Researcher: The target is the RNA polymerase sigma factor 70 region 4 type 2 domain-containing protein from Mycobacterium.

Target sequence: MKAQGIEALGALFDRAAVSEALDRLEQSHREVFVRAYCLRWTTRRIAADLNITEPVVKCRLHHALHALRRDLDYLLPHRR

Starting nanobody, numbered sequentially along the chain: QVQLQESGGGLVQAGGSLRLSCAASGITISNAVSAWYRQTPGKQRERIAIIYRSGNTFYVDSVKGRFTISRDDAKNTMYLQMNSLIPEDTAVYYCNLAVFGTTTIRQFWGRGTQVTVSS

Folding the sequences together gives this model.
Amino acid sequence: MKAQGIEALGALFDRAAVSEALDRLEQSHREVFVRAYCLRWTTRRIAADLNITEPVVKCRLHHALHALRRDLDYLLPHRR
Amino acid sequence: QVQLQESGGGLVQAGGSLRLSCAASGITISNAVSAWYRQTPGKQRERIAIIYRSGNTFYVDSVKGRFTISRDDAKNTMYLQMNSLIPEDTAVYYCNLAVFGTTTIRQFWGRGTQVTVSS
């Protein structure tokens, strides 16, 4: 999922559902996700800011995206 | 062991009101996303109202403005207030709780309660 797609997702879907999905992420996954897709930081910058390695950032982003896709498939209005 | 028990269904004249209740045991309702579904014979079960943990709600167009979903965390009970009922609202109504895990979403369903709206 592209970083631009998250902003478009929020614009196309109910903000309550998106907010619920983000709130349900583990903090460690949410913090990398927000920095990557809302703040548009590189994985290198995120790694430095959170004092973790880039591979850990990438792994957390991967899990965050999978969790959000699963949760949004349920939470979004029943049009799919 | 999770159990959901619906009550408040029945026969009502068009224009009338009903309040459905869904009492939960074995699960704390504030930890779940709560929803009401309905199903008429020959059609798929339709989610008509959802209440998120935040308290924010969403309704399908056919019930918006007439139905209100709510919950009472102290009583561990979810409600559906149905006003201005029309015969098209006749259906079996089901409560639903969804608990989000790390890899799966666990859903729990009530047995359903019949609502019949006569003209």

Modeller: All structures and outcomes here are computed predictions, not measurements.

Researcher: Which way does binding move with glutamine in place of the binder's Asn31, lysine in place of Tyr52 and asparagine in place of Phe100?

Modeller: The starting design, our baseline, has no reliable pose, so its contacts are unknown. Predicted binding deteriorates. The variant cannot be placed reliably either, leaving the loss unexplained.

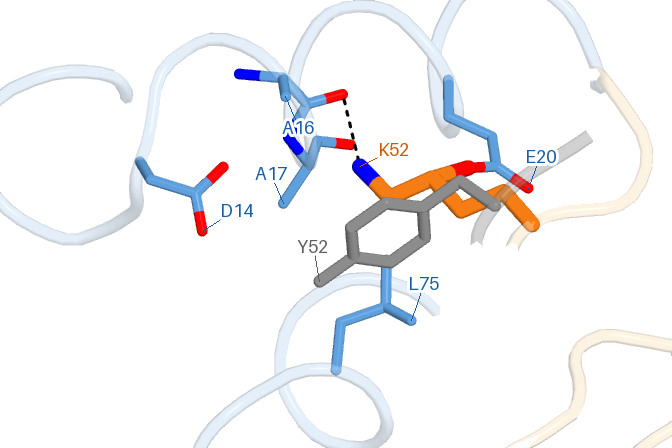
Lysine (orange) in place of the binder's Tyr52 (gray), with target residues including Ala16 and Glu20 (blue). Here and below, any dashes link polar atoms that lie close in one sampled model; a bond that most other predictions lack is treated as absent in the text.

Researcher: Does serine in place of Thr102, in CDR3, make a better or worse binder?

Modeller: Neither; it is predicted to stay comparable. The serine's backbone hydrogen-bonds to target Arg70, but the baseline stays.

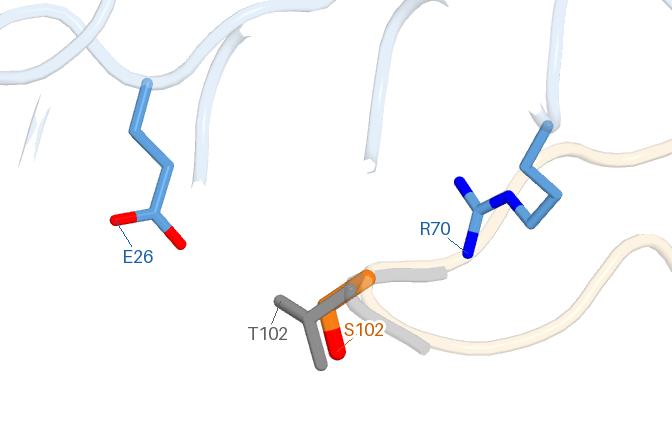
Serine in place of Thr102, with target Glu26 and Arg70.

Researcher: What is expected from valine in place of Thr102?

Modeller: Probably diminished binding. Valine replaces a hydroxyl with a methyl, but no dependable pose shows why that matters.

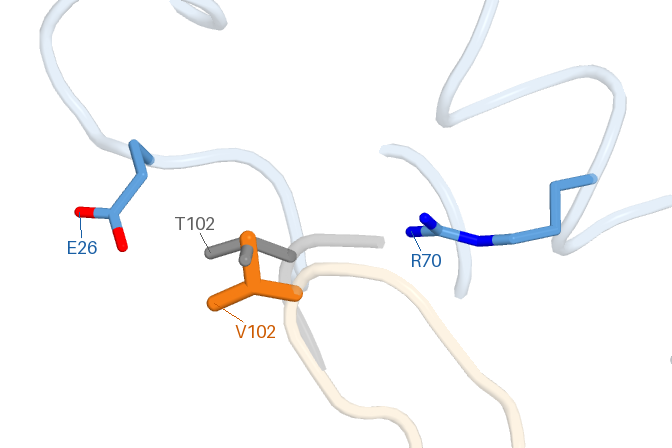
Valine in place of Thr102, with target Glu26 and Arg70.

Researcher: Would skipping leucine in place of Tyr52, tryptophan in place of Val99 and glutamate in place of Gly101 mean missing a better binder?

Modeller: No, predicted binding declines. The docking remains uncertain, and no single mutation can be blamed.

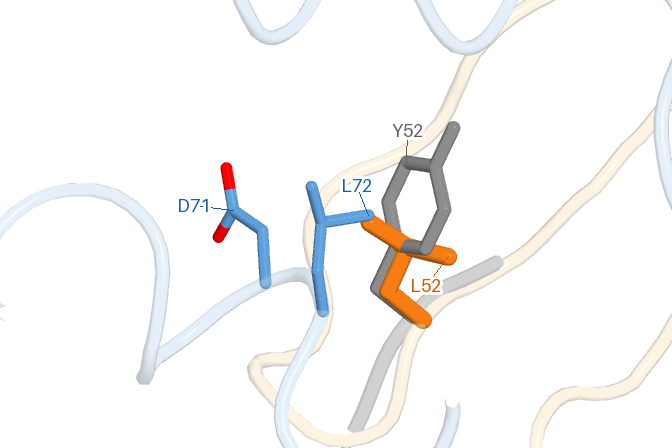
Leucine in place of Tyr52, overlaid in the variant's pose, with target Asp71 and Leu72.

Researcher: What's the verdict on asparagine in place of the binder's Phe100 alone?

Modeller: Unfavorable: weaker predicted binding, again without trustworthy contacts to explain it.

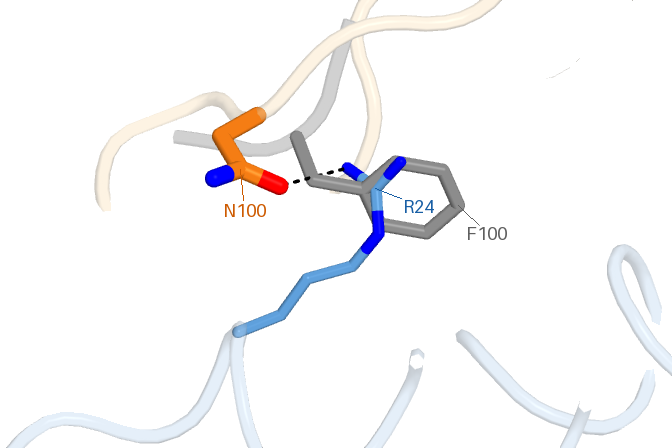
Asparagine in place of Phe100, overlaid in the variant's pose, with target Arg24.

Researcher: Tyrosine in place of Val33 in CDR1, with proline in place of Phe100 in CDR3: worth it?

Modeller: Probably, yes. A gain is predicted, and this becomes the baseline. The binder now has a defined pose: Tyr33 lies against target Glu20, Arg24, Asp71, Tyr74 and Leu75, and hydrogen-bonds to Asp71. Its Pro100 grazes target Arg70 and Asp71. The tyrosine's broad ring and hydroxyl plausibly provide an anchor, though proline may also help by stiffening the loop.

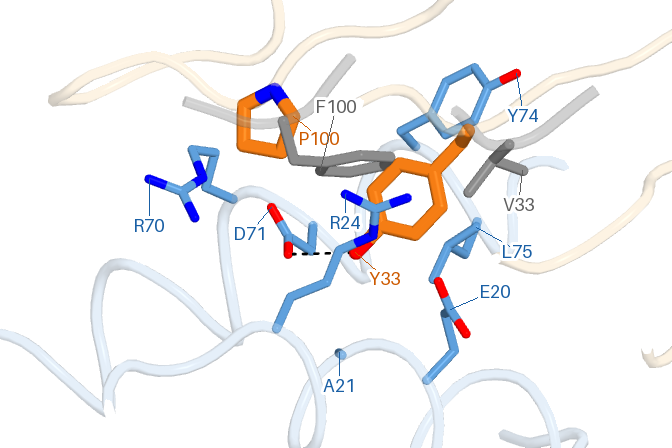
Tyrosine in place of Val33 and proline in place of Phe100, with target Glu20, Arg70, Asp71 and Tyr74.

Researcher: Which way does binding go with isoleucine in place of the binder's Arg53 and serine in place of Thr103?

Modeller: Arg53, in CDR2, hydrogen-bonds through its backbone to target Glu20, bonds to the backbone of Asp23, and rests against the similarly charged Arg24. Thr103 brushes target Arg70. Predicted binding improves, and both mutations carry forward.

Ile53 keeps the Glu20 bond and Arg24 packing, while Ser103 remains peripheral. Binder Ser54 gains hydrogen bonds to Glu20, and binder Asn31 loses one to Arg24. Relief of charge repulsion is a likely contributor.

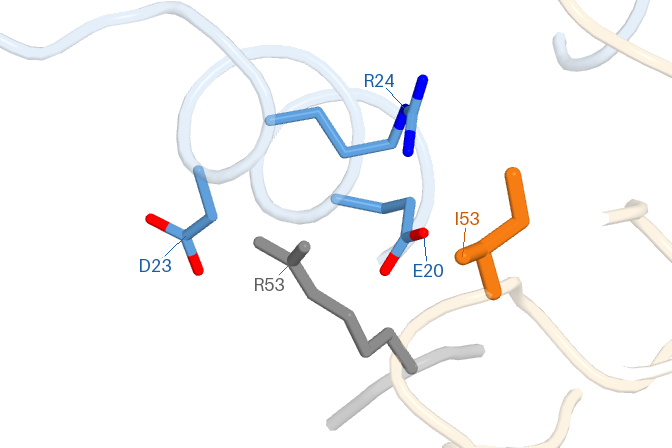
Isoleucine in place of Arg53, with target Glu20, Asp23 and Arg24.

Researcher: Is the binder better or worse with aspartate in place of Tyr33?

Modeller: That tyrosine sits among target Glu20, Asp71, Tyr74 and Leu75, bonding to Asp71. A far worse binder is predicted, with no settled pose. Aspartate probably forfeits the ring's packing while bringing negative charge near two acidic residues.

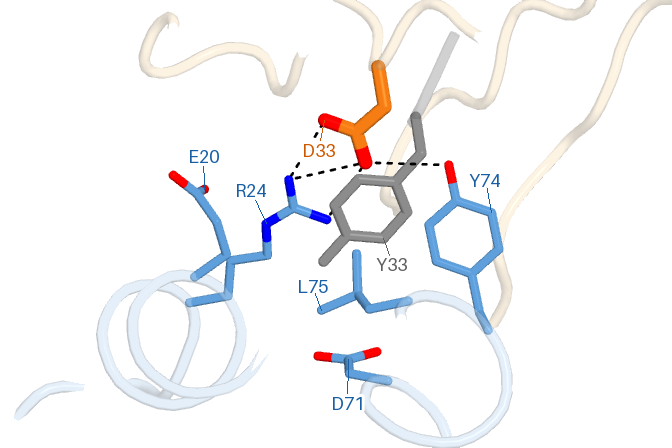
Aspartate in place of Tyr33, with target Glu20, Asp71, Tyr74 and Leu75.

Researcher: What should we expect from proline in place of the binder's Tyr33, arginine in place of Ile53 and glycine in place of Thr104?

Modeller: Tyr33 holds those same contacts, Ile53 meets target Glu20 and Arg24, and Thr104 skims target Arg70. Binding is expected to diminish greatly. No reliable pose remains; losing the ring and restoring the repulsion could both contribute.

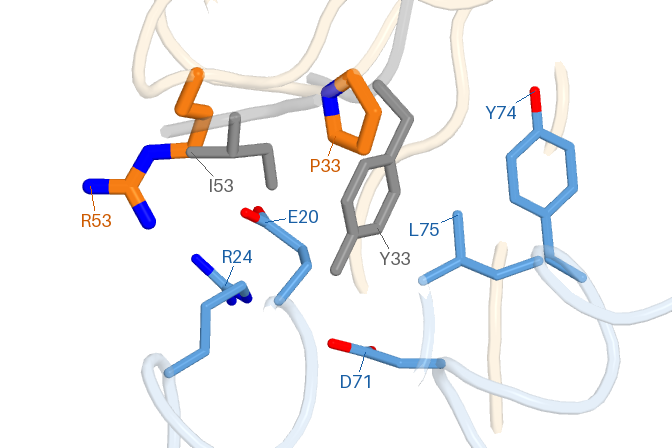
Proline in place of Tyr33 and arginine in place of Ile53, overlaid in the baseline pose, with target Glu20, Arg24 and Asp71.

Researcher: Would I miss a better binder by dropping aspartate in place of Pro100 with glutamine in place of Gly101?

Modeller: Pro100 rests on target Arg70, to which Gly101's backbone hydrogen-bonds. No, modelled binding declines. Asp100 forms salt bridges with target Arg24 and Arg70 but approaches the acidic Asp71, and Gln101 loses the backbone bond. Those costs may outweigh the bridges.

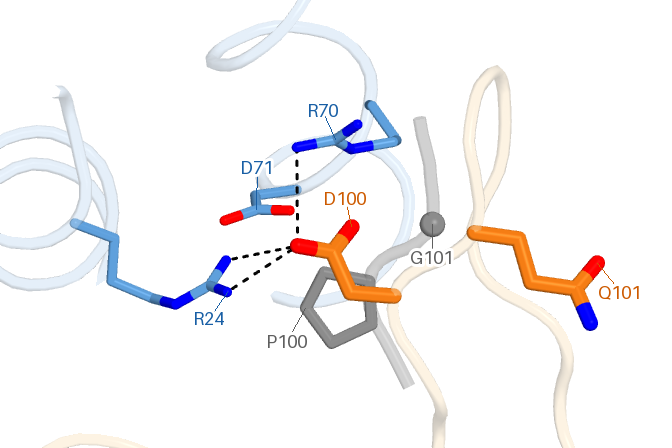
Aspartate in place of Pro100 and glutamine in place of Gly101, with target Arg24, Arg70 and Asp71.

Researcher: What's the verdict on tyrosine in place of Asn96 and lysine in place of Gln107, both in CDR3?

Modeller: Asn96 hydrogen-bonds to target Tyr74, and Gln107 lies against it. Very unfavorable: much weaker predicted binding. The pose becomes uncertain, perhaps because added bulk and charge disrupt the fit around Tyr74.

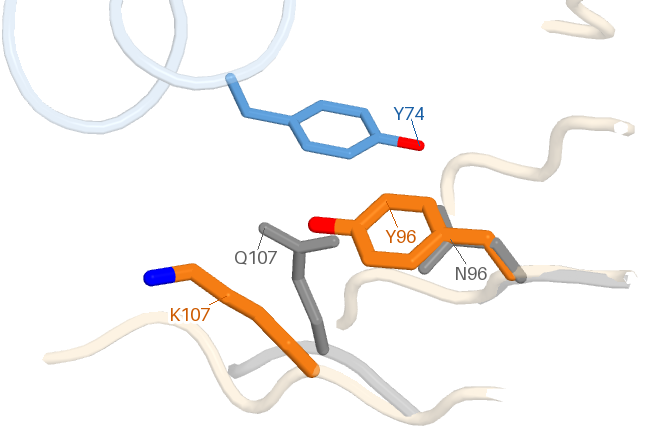
Tyrosine in place of Asn96 and lysine in place of Gln107, overlaid in the baseline pose, with target Tyr74.

Researcher: Is glutamate in place of the binder's Ala35, with tyrosine in place of Ser103, worthwhile?

Modeller: Ala35 lightly touches target Tyr74, as Ser103 does target Arg70. Probably not; binding is predicted to fall. Glu35 and binder Gln107 gain hydrogen bonds to Tyr74, and Tyr103 reaches target His66. However, binder Tyr33 loses its hold on target Asp71, and framework Arg47 loses its bond to Tyr74's backbone. The new contacts seem to displace more valuable ones.

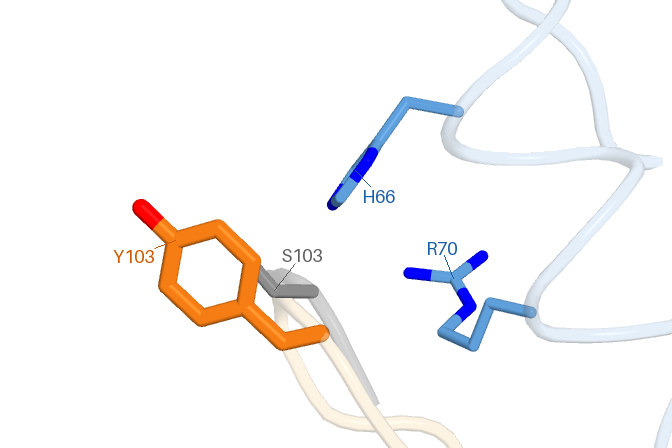
Tyrosine in place of Ser103, with target His66 and Arg70.

Researcher: How does binding move with isoleucine in place of Gly101, serine in place of Thr102 and methionine in place of Ile105, all in CDR3?

Modeller: Gly101's backbone bonds to target Arg70, Thr102 grazes it, and Ile105 lies against target Arg70, Asp71 and Tyr74. Predicted binding improves, giving a new baseline. The backbone bond passes to Ser102, Ile101 makes little contact, and Met105 keeps the same partners. Flexible methionine may fit them better, but the contacts don't clearly explain the gain.

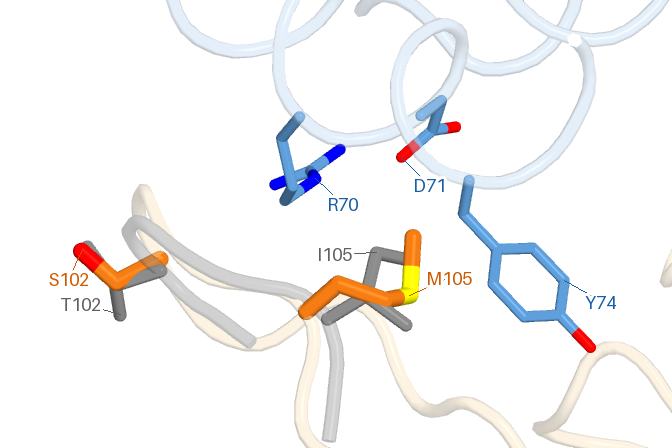
Methionine in place of Ile105 and serine in place of Thr102, with target Arg70, Asp71 and Tyr74.

Researcher: Do aspartate in place of Pro100 and methionine in place of Gln107 make the binder better or worse?

Modeller: Pro100 leans on target Arg70, and Gln107 on target Tyr74. The prediction is far worse. Both replacements keep those partners, and Asp100 adds a salt bridge to Arg70, but the binder shifts. Its Phe58 leaves target Ala16, and its Ser102 loses the backbone bond. Both variants with aspartate here lose such a bond, suggesting that proline supports the loop's shape.

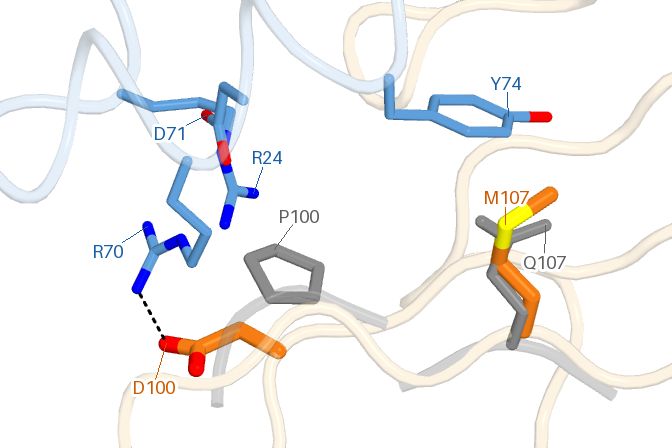
Aspartate in place of Pro100 and methionine in place of Gln107, with target Arg70 and Tyr74.

Researcher: What is expected from leucine in place of the binder's Tyr52 alone?

Modeller: Tyr52 contacts target Ala16, Ala17, Glu20 and Leu75. Improved binding is expected, and leucine joins the baseline. It touches only Ala16 and Glu20, but binder Ile50 now reaches target Phe13, so a smaller side chain may let CDR2 settle closer. Leucine's earlier appearance came with two other mutations and no defined pose, so it said little about this setting.

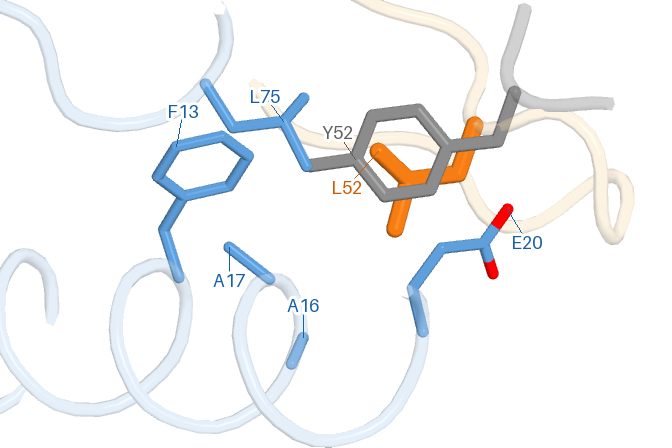
Leucine in place of Tyr52, with target Phe13, Ala16 and Glu20.

Researcher: Would omitting phenylalanine in place of Tyr33 with leucine in place of Ile53 cost us a better binder?

Modeller: Tyr33 still packs into its site and bonds to target Asp71, while Ile53 meets target Glu20 and Arg24. No, predicted binding declines sharply. The binder repositions, with Phe33 against target Arg70, Asp71 and Tyr74, and Leu53 just reaching Arg70 and Asp71. The missing hydroxyl may be responsible, although leucine's different branching could matter too.

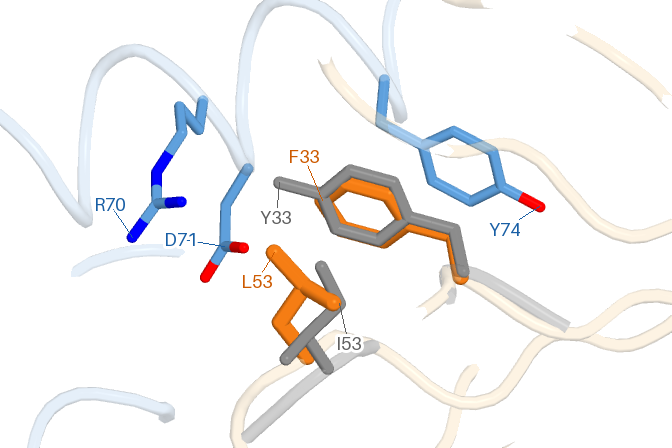
Phenylalanine in place of Tyr33 and leucine in place of Ile53, overlaid in the variant's pose, with target Arg70, Asp71 and Tyr74.

Researcher: What's the verdict on glutamate in place of the binder's Leu52 and arginine in place of Met105?

Modeller: Leu52 touches target Ala16 and Glu20; Met105 covers target Arg70, Asp71 and Tyr74. Very unfavorable: much weaker predicted binding, with no dependable pose. Glutamate may repel Glu20, and arginine may repel Arg70.

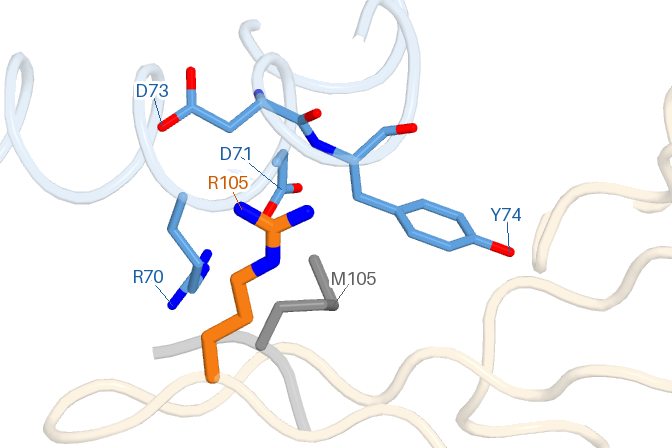
Arginine in place of Met105, overlaid in the baseline pose, with target Arg70, Asp71 and Tyr74.

Researcher: Which design is best overall?

Modeller: The baseline carrying Tyr33, Leu52, Ile53, Pro100, Ile101, Ser102, Ser103 and Met105. It has a confidently modelled interface and is predicted to bind far better than the start.

Final sequence: QVQLQESGGGLVQAGGSLRLSCAASGITISNAYSAWYRQTPGKQRERIAIILISGNTFYVDSVKGRFTISRDDAKNTMYLQMNSLIPEDTAVYYCNLAVPISSTMRQFWGRGTQVTVSS

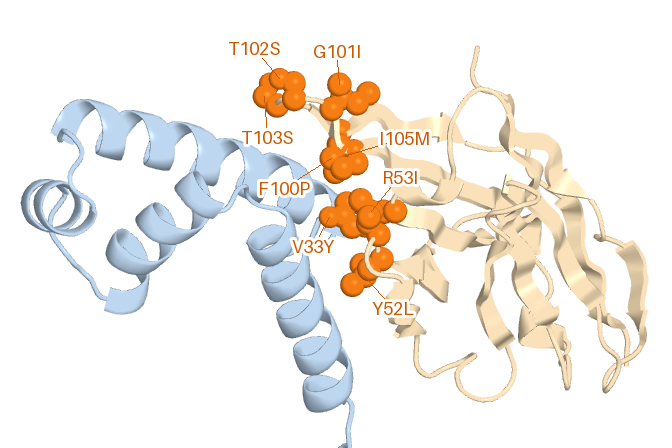
The final complex, with the target pale blue, the binder pale orange and side chains that differ from the start as orange spheres.

Researcher: What does this target want from a binder?

Modeller: On this largely helical site, the predictions favor tyrosine at binder position 33, with its ring among target Glu20, Tyr74 and Leu75 and a hydrogen bond to Asp71. In CDR2, they favor hydrophobic residues at 50, 52, 53 and 58 along target Phe13, Ala16, Glu20 and Arg24, with binder Ser54 bonding to Glu20.

Target Arg70 suits the binder's Pro100, Met105 and a CDR3 backbone hydrogen bond. Target Tyr74 suits packing from binder Ala98, Met105 and Gln107, plus hydrogen bonds from Asn96 and, to its backbone, Arg47.

The predictions disfavor replacing Tyr33, crowding target Tyr74, and putting charge at binder positions 33, 52, 53, 100 or 105, though most of that evidence comes from combined mutations. Despite its many charges, this surface appears to prefer neutral packing and well-placed hydrogen bonds.